# Nanobody design against a Micromonospora helix-turn-helix protein

The surface this nanobody covers belongs to a helix-turn-helix protein from Micromonospora, whose sequence here may be just one domain of a larger chain. It is mostly helical, with a few residues contributed by loops, and it mixes leucines, valines and a tyrosine with polar side chains and charges of both signs.

The target sequence: MTRRRFSPHALRARRTQLGVSQKKLAEVLNVAPATVCDWENGRKTPANHRLPDLATVLYCPMDDLFEAVAA

The starting nanobody: QVQLQESGGGLVQAGGSLRLSCAASGSTFRLYNPGWYRQAPGKEREFVATIDWEGKTNYADSVKGRFTISRDNAKNTVYLQMNSLKPEDTAVYYCAVRPALFDLGESPPLYWGQGTQVTVSS

The two are predicted to dock like this:
Amino acid sequence: MTRRRFSPHALRARRTQLGVSQKKLAEVLNVAPATVCDWENGRKTPANHRLPDLATVLYCPMDDLFEAVAA
Amino acid sequence: QVQLQESGGGLVQAGGSLRLSCAASGSTFRLYNPGWYRQAPGKEREFVATIDWEGKTNYADSVKGRFTISRDNAKNTVYLQMNSLKPEDTAVYYCAVRPALFDLGESPPLYWGQGTQVTVSS
């Protein structure tokens, strides 16, 4: 069974693909811009309750924001 | 992943008022730009009103000054207050949503309600 974890790289890639700034994403999610920056740089991981909001706002499957561990 | 349910439709005399409600479930409503659309018999579905995640509204010319869209994010609900109703407002009214981050002005809504009938008699 493959373990998966939140991917800062996947978040940044999807946001950039949509042409959305970190500031704009933060505004829609009602978080500080530093919070999005911390997520994308791996300093913090989004709380579990925020993952559905991220998938909704980025209009992608939640699994797209995760990566395999020890692959 | 969003389910939408309209209510508040009915029969009303010309000049009257109705308030439509659209309750959303399944996902966080504040992350969508909801709107109202309508389809009269034999006609194409047409835009009525939208309200974005920042509260900015837009209206079809045919309803400006008579209809007001509003949203209550705490209740996951969008409303359409319809005043000074005319027989030509008779239609099935649909609630629909688009994701908040899309600047695709012409992209169609992603999720639709089932519709509620509004009938305006003379």
């Amino acid at each position: 069974m493959t373990r998966r974890r939140f991917s800062p790289h996947a978040l940044r890639a999807r946001r950039t693909q949509l042409g959305v700034s970190q500031k704009k994403l933060a505004e829609v999610l009602n978080v500080a811009p530093a919070t999005v920056c911390d997520w994308e740089n791996g300093r913090k991981t989004p709380a579990n309750h925020r993952l559905p909001d991220l998938a909704t706002v980025l209009y992608c499957p939640m699994d797209d924001l995760f990566e395999a561990v020890a692959a | 992943q969003v389910q939408l349910q309209e209510s508040g439709g009915g029969l009303v005399q010309a000049g009257g008022s109705l308030r439509l409600s659209c309750a959303a479930s399944g996902s966080t409503f504040r992350l969508y730009n909801p709107g109202w659309y309508r389809q009269a018999p034999g006609k194409e579905r047409e835009f009525v009103a939208t309200i974005d995640w920042e509260g900015k509204t837009n209206y079809a010319d045919s309803v400006k000054g008579r209809f007001t869209i509003s949203r209550d994010n705490a209740k996951n609900t969008v409303y359409l207050q319809m005043n000074s109703l005319k027989p030509e407002d008779t239609a099935v009214y649909y609630c629909a949503v688009r994701p908040a981050l899309f600047d695709l002005g012409e992209s169609p809504p992603l999720y639709w309600g089932q519709g509620t009938q509004v009938t305006v008699s003379s």

All the structures and outcomes described here are computed, and none has been measured in an experiment. Residues are numbered sequentially along each chain, without an antibody numbering scheme. A script chooses the replacements, and each mutant is built from the working design, the best so far, and compared with it. At the outset that is the starting nanobody, which cannot be placed on the target with any confidence.

1. Leu101Phe, in the binder's CDR3 loop, is predicted to bind more tightly. The nanobody now has a defined position, with Phe101 lying against the target's Val20, Leu25, Val28 and Val57. These side chains form a hydrophobic patch, and a broad, rigid ring probably covers it better than the smaller leucine can. This mutant becomes the working design.

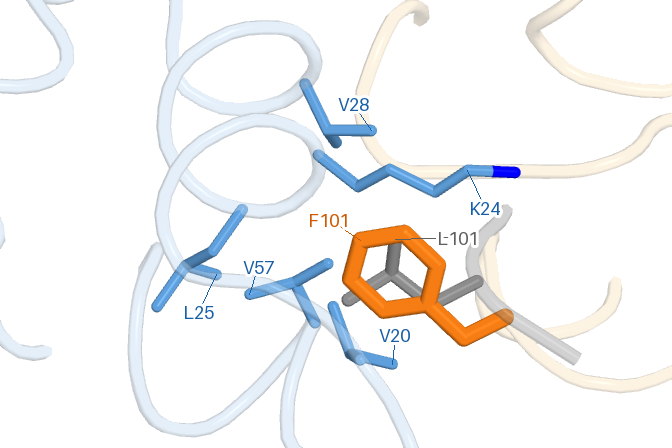
Leu101Phe beside the target's Val20, Lys24, Leu25, Val28 and Val57, with the old side chain in gray, the new one in orange and target residues in blue. Each close-up shows one of several predicted models, with close polar atoms joined by dashes; the text goes by what most predictions agree on, which may be fewer bonds.

2. With Tyr32Gln, in CDR1, the nanobody is predicted to bind more weakly. Tyr32 rests on the target's Thr56, whereas the glutamine mutant has no reliable placement. Glutamine can form hydrogen bonds but lacks the flat face of a ring, which may be what this spot needs. The working design keeps its tyrosine.

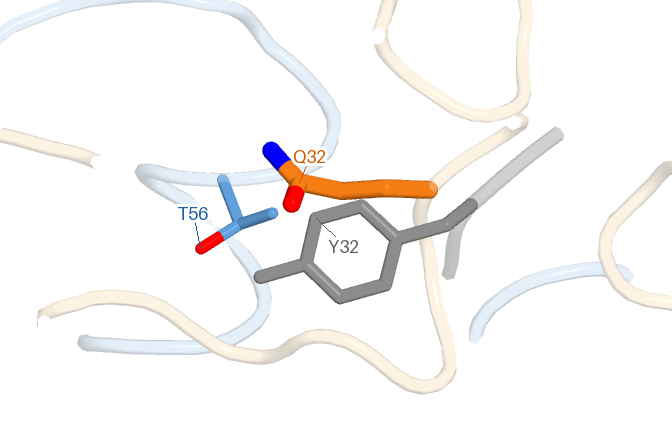
Tyr32Gln and the target's Thr56.

3. Glu54Asp, in CDR2, gives weaker predicted binding. Glu54 forms a salt bridge with the target's Lys24, and with aspartate the arrangement of the complex becomes uncertain. The charge is the same but the side chain is one carbon shorter, so reach is a plausible explanation. Glu54 stays.

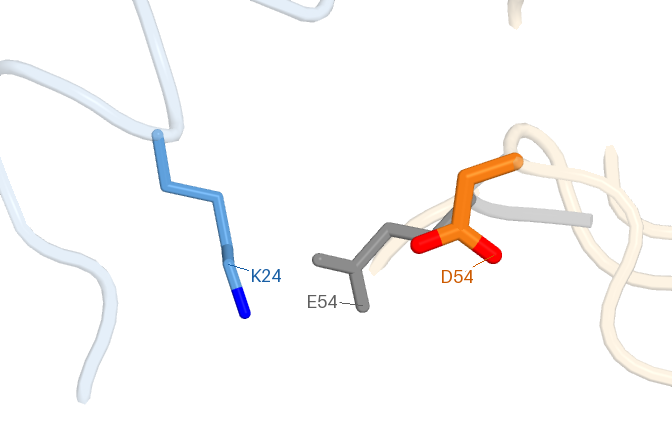
Glu54Asp and the target's Lys24.

4. The CDR3 mutant Asp103Tyr is predicted to bind more tightly. Neither side chain makes a lasting contact with the target, but three new contacts appear elsewhere: the binder's Leu31 meets the target's Val57, its Trp53 meets Glu27, and its Phe101 meets Lys24. The effect seems indirect, perhaps through the shape of the loop or the removal of a negative charge. Tyr103 joins Phe101 in the working design.

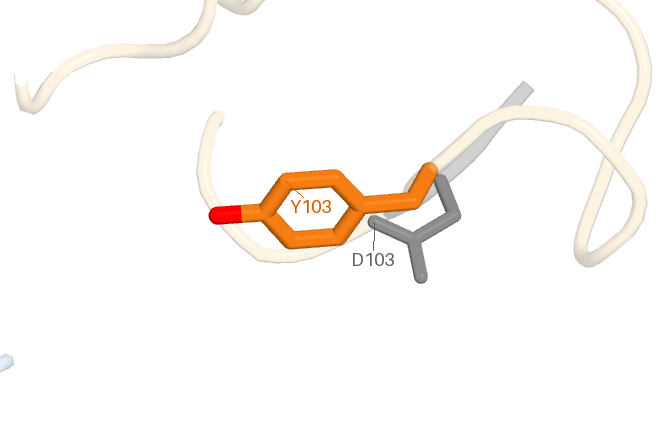
Asp103Tyr, with no target residue near enough to be drawn.

5. Tyr32Glu is expected to bind much more weakly. The tyrosine's contact with the target's Thr56 gives way to a complex with no dependable orientation. As with glutamine, the ring is gone, and glutamate also brings a charge that would be costly to shield from water. The replacement is dropped.

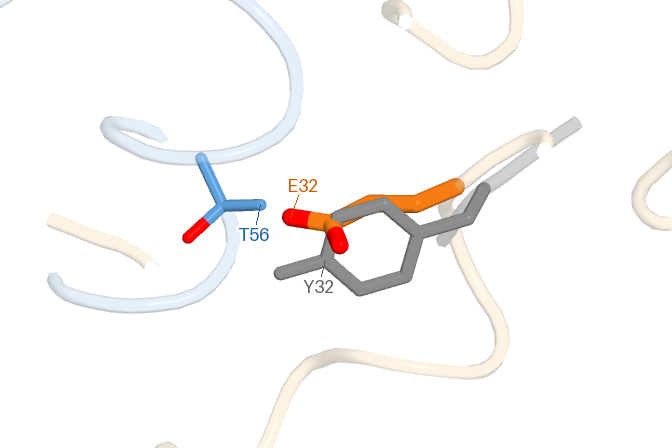
Tyr32Glu next to the target's Thr56.

6. Phe101Leu/Pro109Ile/Leu110Pro, all in CDR3, brings a large fall in predicted binding. Leu101 still touches the target's Val20, Val28 and Val57, but misses Lys24 and Leu25. Pro110 gives up the leucine's contact with the target's Tyr59, which Ile109 only grazes and the binder's Pro108 now leans on. Elsewhere, the binder's Thr28 gains a hydrogen bond to the target's Asp53, and Leu31 picks up the target's Val28 as Ala100 loses it. Both the smaller side chain at 101 and the relocated proline could matter, and this mutant cannot separate them. None of the three is kept.

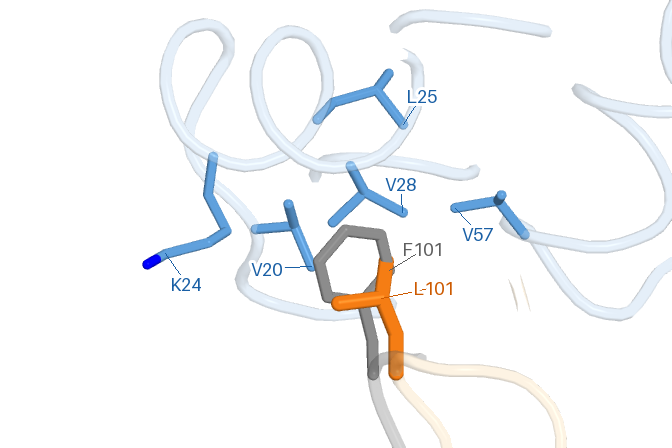
The Phe101Leu replacement among the target's Val20, Lys24, Leu25, Val28 and Val57.

7. Tyr32Thr/Phe101Met/Leu110Ile is also predicted to bind far more weakly. In the working design, Tyr32 covers the target's Thr56, Phe101 the hydrophobic patch, and Leu110 the target's Tyr59. The mutant cannot be positioned confidently, so there are no new contacts to compare. Removing two aromatic rings is a likely burden, though the share of each replacement is unknown. The working design is unchanged.

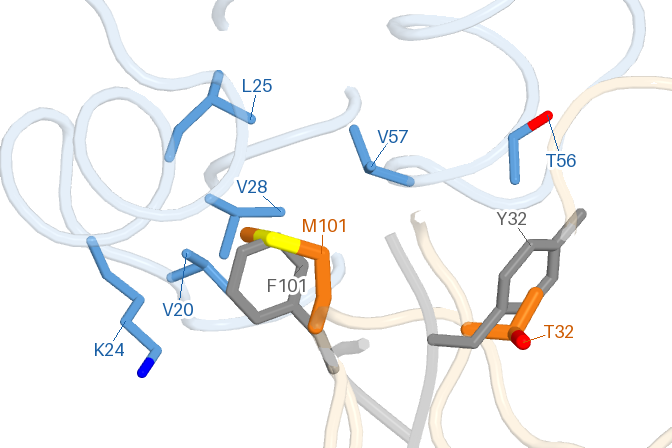
Phe101Met and Tyr32Thr with the target's Val20, Lys24, Leu25, Val28, Thr56 and Val57.

8. On its own, Phe101Met is predicted to bind much more weakly. Where phenylalanine spans the target's Val20, Lys24, Leu25, Val28 and Val57, methionine yields no trustworthy structure of the complex. It is hydrophobic too, but slender and flexible, which suggests that shape matters here as well as greasiness. This replacement alone could account for the previous result, and Phe101 remains.

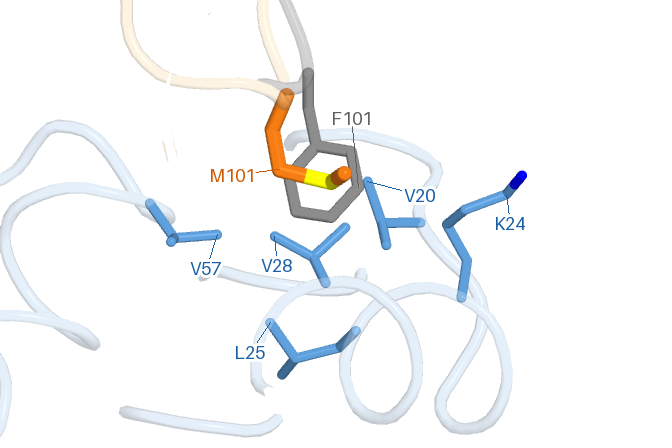
Phe101Met at the target's Val20, Lys24, Leu25, Val28 and Val57.

9. Tyr32Gln, now in a design that carries Tyr103, is predicted to bind far more weakly. This time there is a structure to read, and Gln32 still touches the target's Thr56. The rest of CDR1 rearranges its contacts: Thr28 gains Thr56 while Leu31 loses it, and Arg30 trades the target's Asn30 for a salt bridge with Asp53. In CDR2, Trp53 comes away from the target's Lys24. Merely touching Thr56 appears insufficient, and the tyrosine ring may help hold neighboring binder residues in place. It is retained.

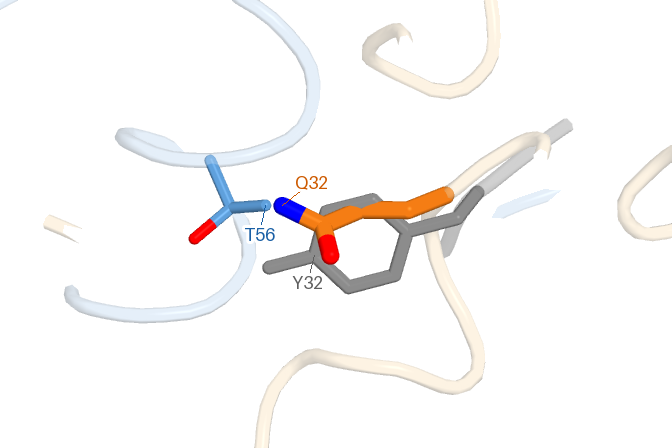
Tyr32Gln against the target's Thr56.

10. Reverting CDR3 with Phe101Leu alone makes predicted binding much weaker. Leucine holds on to the target's Val20, Val28 and Val57 but reaches neither Lys24 nor Leu25. The binder's Arg30 also loses the target's Asn30, and Ala100 loses Val28. This mirrors mutant 1 and supports the idea that leucine covers too little of the patch. Phenylalanine stays in the working design.

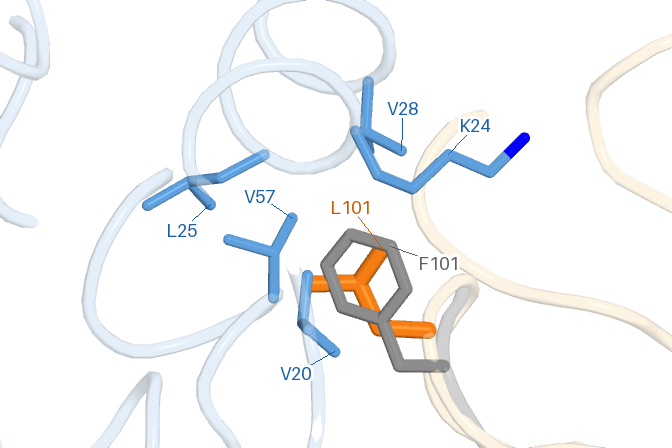
Phe101Leu facing the target's Val20, Lys24, Leu25, Val28 and Val57.

11. Trp53Tyr, in CDR2, leaves predicted binding about the same. Tryptophan lies across the target's Lys24, Glu27 and Val28, and the smaller tyrosine keeps Lys24 and Val28. Either ring can rest on a valine and on the carbon stem of a lysine, and the contact with Glu27 seems dispensable. With no clear gain, the working design keeps Trp53.

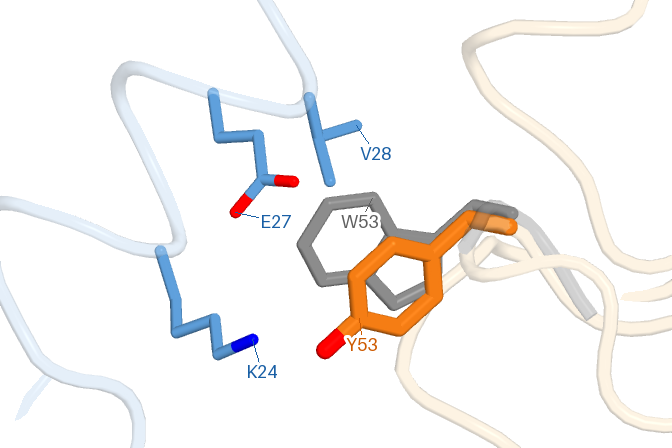
Trp53Tyr with the target's Lys24, Glu27 and Val28.

12. The mutant Leu31Ile/Pro99Val/Phe101Leu, spanning CDR1 and CDR3, is expected to bind much more weakly. Ile31 keeps the leucine's contacts with the target's Asp53, Thr56 and Val57 and adds Val28. Val99 keeps the proline's contact with Tyr59 and adds Thr56 and Val57, while the binder's Thr28 gains a hydrogen bond to Asp53. Against that, Leu101 misses the target's Leu25 and Leu110 leaves Tyr59. Since Phe101Leu is so costly alone, the other two replacements cannot be judged, except that their extra contacts do not rescue it. All three are discarded.

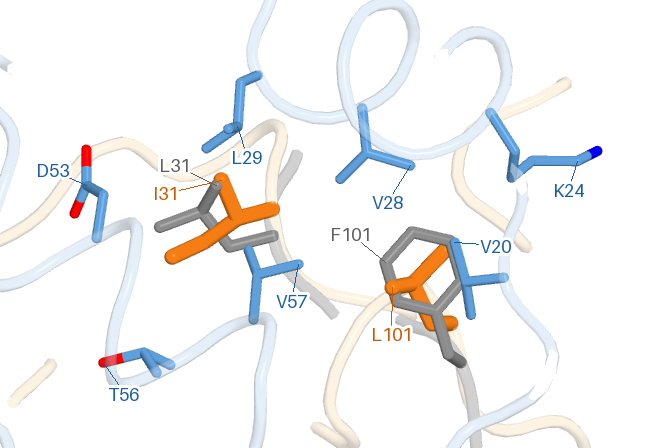
Phe101Leu and Leu31Ile with the target's Val20, Lys24, Val28, Leu29, Asp53, Thr56 and Val57.

13. For Trp53Phe/Phe101Met/Phe102Trp, the prediction is far weaker binding. The original residues cover a broad stretch of the target: Trp53 at Lys24, Glu27 and Val28, Phe101 on the hydrophobic patch, and Phe102 at Leu18 and Tyr59. No clear binding mode emerges for the mutant. Phe101Met does the same by itself, so this says little about the other two replacements, and nothing is carried forward.

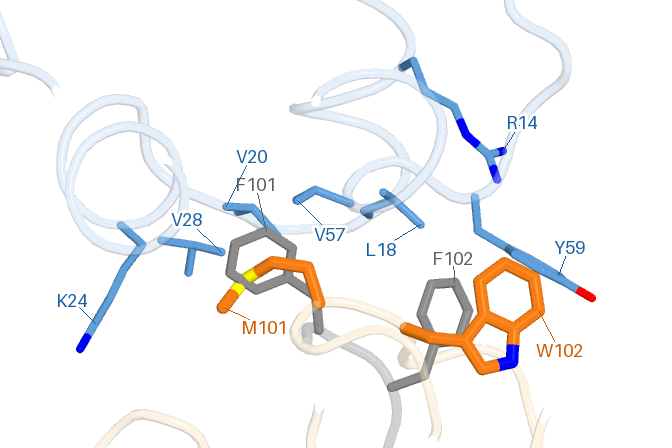
Phe101Met and Phe102Trp near the target's Arg14, Leu18, Val20, Lys24, Val28, Val57 and Tyr59.

14. Trp53Phe alone is predicted to bind about as tightly as the working design. Phenylalanine touches only the target's Val28, giving up the tryptophan's contacts with Lys24 and Glu27. Val28 is the one partner shared by all three aromatic residues tried here, so it may be the contact that counts. Trp53 is left in place.

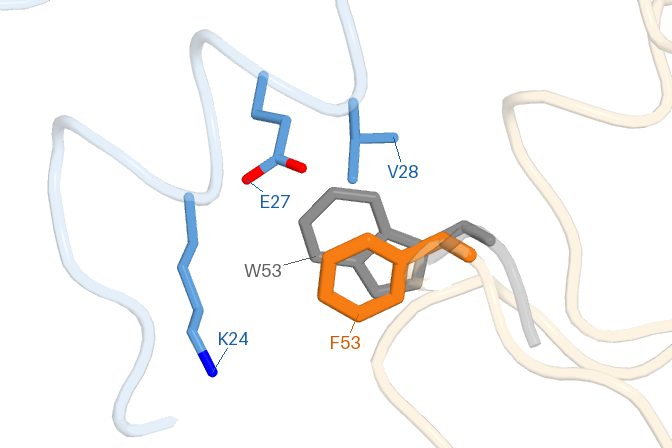
Trp53Phe alongside the target's Lys24, Glu27 and Val28.

15. Phe102Met, in CDR3, is predicted to bind more weakly. Phenylalanine touches both Leu18 and Tyr59 of the target, whereas methionine manages only Tyr59. The effects spread: the binder's Phe101 loses the target's Lys24, Arg30 loses Asn30, and Leu31 exchanges Val57 for Val28. A stiff ring bridging two target side chains may help seat the whole nanobody. Phe102 is kept.

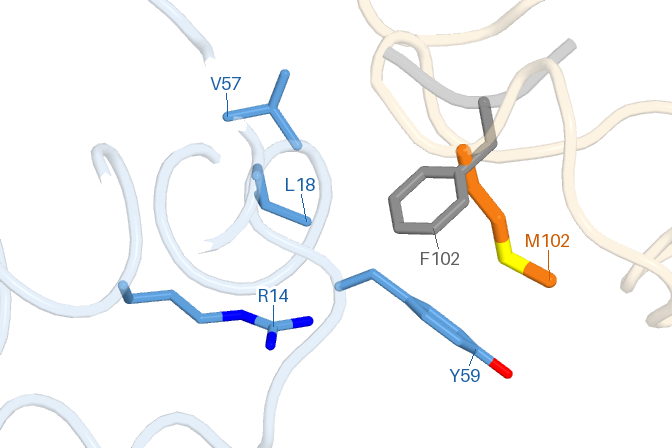
Phe102Met with the target's Arg14, Leu18, Val57 and Tyr59.

16. Predicted binding drops sharply with Leu31Arg, in CDR1. Leucine nestles against the target's Asp53, Thr56 and Val57, while the arginine mutant finds no convincing position. Although arginine could in principle pair with Asp53, much of the surface around it is nonpolar, and a long, charged side chain probably fits poorly. The working design holds on to Leu31.

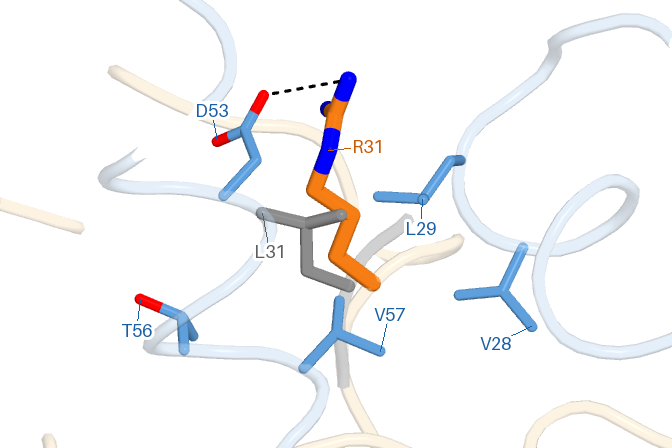
Leu31Arg near the target's Val28, Leu29, Asp53, Thr56 and Val57.

17. Phe101Leu/Tyr103Asp/Pro109Ile, which amounts to the starting sequence plus Ile109, is predicted to bind more weakly. Leu101 contacts the target's Val20, Lys24, Val28 and Val57 but again misses Leu25. Positions 103 and 109 have no persistent target contact before or after. The binder's Pro108 gains the target's Tyr59, and Ala100 loses Val28. The decline is smaller than for Phe101Leu alone, and the contacts do not make clear why. The mutant is set aside.

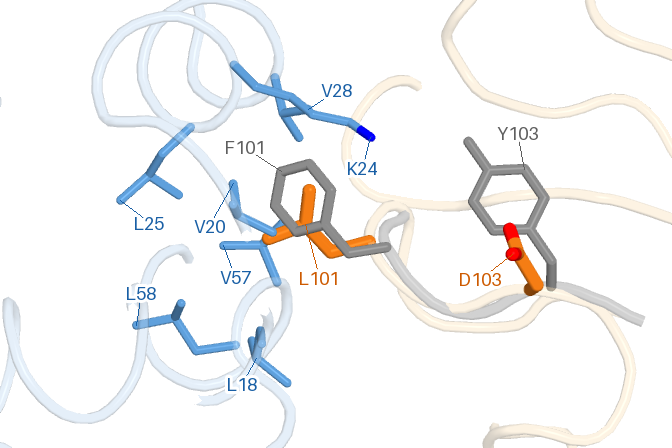
Phe101Leu and Tyr103Asp, with the target's Leu18, Val20, Lys24, Leu25, Val28, Val57 and Leu58.

18. Thr28Asn/Gly55Glu/Leu110Ala, one replacement in each CDR, is predicted to bind more tightly. Asn28 forms a hydrogen bond with the target's Asp53, where threonine has no regular partner in the working design. Position 55 stays out of steady contact, and Ala110 still touches the target's Tyr59 despite its smaller size. The binder's Leu31 gains the target's Val28, Ala100 loses it, and Arg30 no longer lies against Asn30. An amide is a good hydrogen bond donor for a carboxylate, but Thr28 also bonds to Asp53 in mutants 6 and 12, and no replacement here is tested alone. The gain belongs to the group, and all three are adopted.

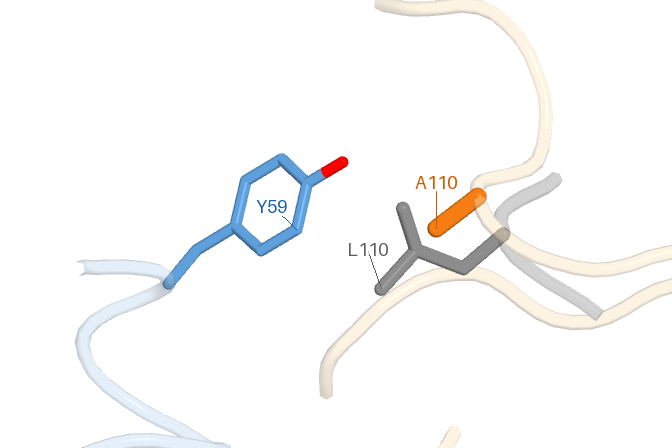
The Leu110Ala replacement and the target's Tyr59.

Mutant 18 is the best design overall. It carries Thr28Asn/Gly55Glu/Leu101Phe/Asp103Tyr/Leu110Ala and is predicted to bind far more tightly than the starting nanobody, although confidence in its modelled interface is only moderate.

Its sequence: QVQLQESGGGLVQAGGSLRLSCAASGSNFRLYNPGWYRQAPGKEREFVATIDWEEKTNYADSVKGRFTISRDNAKNTVYLQMNSLKPEDTAVYYCAVRPAFFYLGESPPAYWGQGTQVTVSS

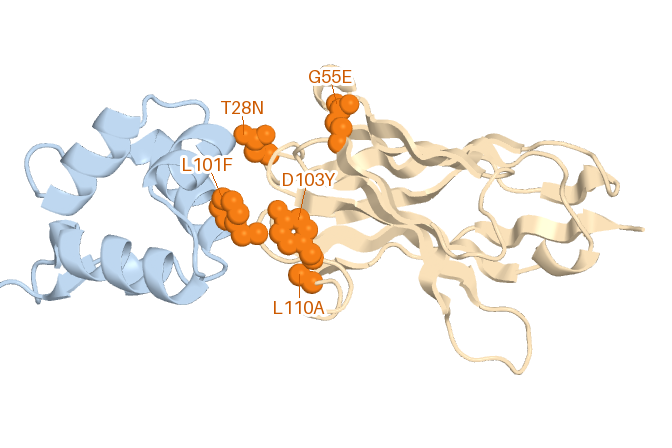
The whole final complex, with the target in pale blue, the binder in pale orange and the side chains that differ from the start as orange spheres.

For this target, the predictions favor aromatic and hydrophobic side chains on the nonpolar surface, with polar contacts around them. The clearest preference is for phenylalanine at binder position 101, covering the target's Val20, Lys24, Leu25, Val28 and Val57. Next to it, Phe102 bridges the target's Leu18 and Tyr59, and the binder's Pro99 and Ala110 also touch Tyr59. From CDR1, the predictions favor a nonpolar Leu31 against the target's Val28, Asp53, Thr56 and Val57, and the ring of Tyr32 on Thr56. Binder position 53 is more forgiving, with tryptophan, tyrosine and phenylalanine faring about equally beside the target's Val28.

Among the polar contacts, glutamate is favored over aspartate at binder position 54 for the salt bridge to the target's Lys24, even though it sits close to the like charge of Glu27. The final model also has hydrogen bonds from the binder's Asn28 to the target's Asp53, and from Arg30 to the backbone of the target's Val28 and Leu29, though their individual worth is untested. Tyrosine is favored over aspartate at binder position 103 without any steady contact of its own.

The predictions argue against leucine or methionine at binder position 101, methionine at 102, arginine at 31, glutamine or glutamate at 32, and a shorter acid at 54. Above all, they favor keeping a phenylalanine ring on the target's hydrophobic patch, since none of the contacts gained elsewhere makes up for its loss.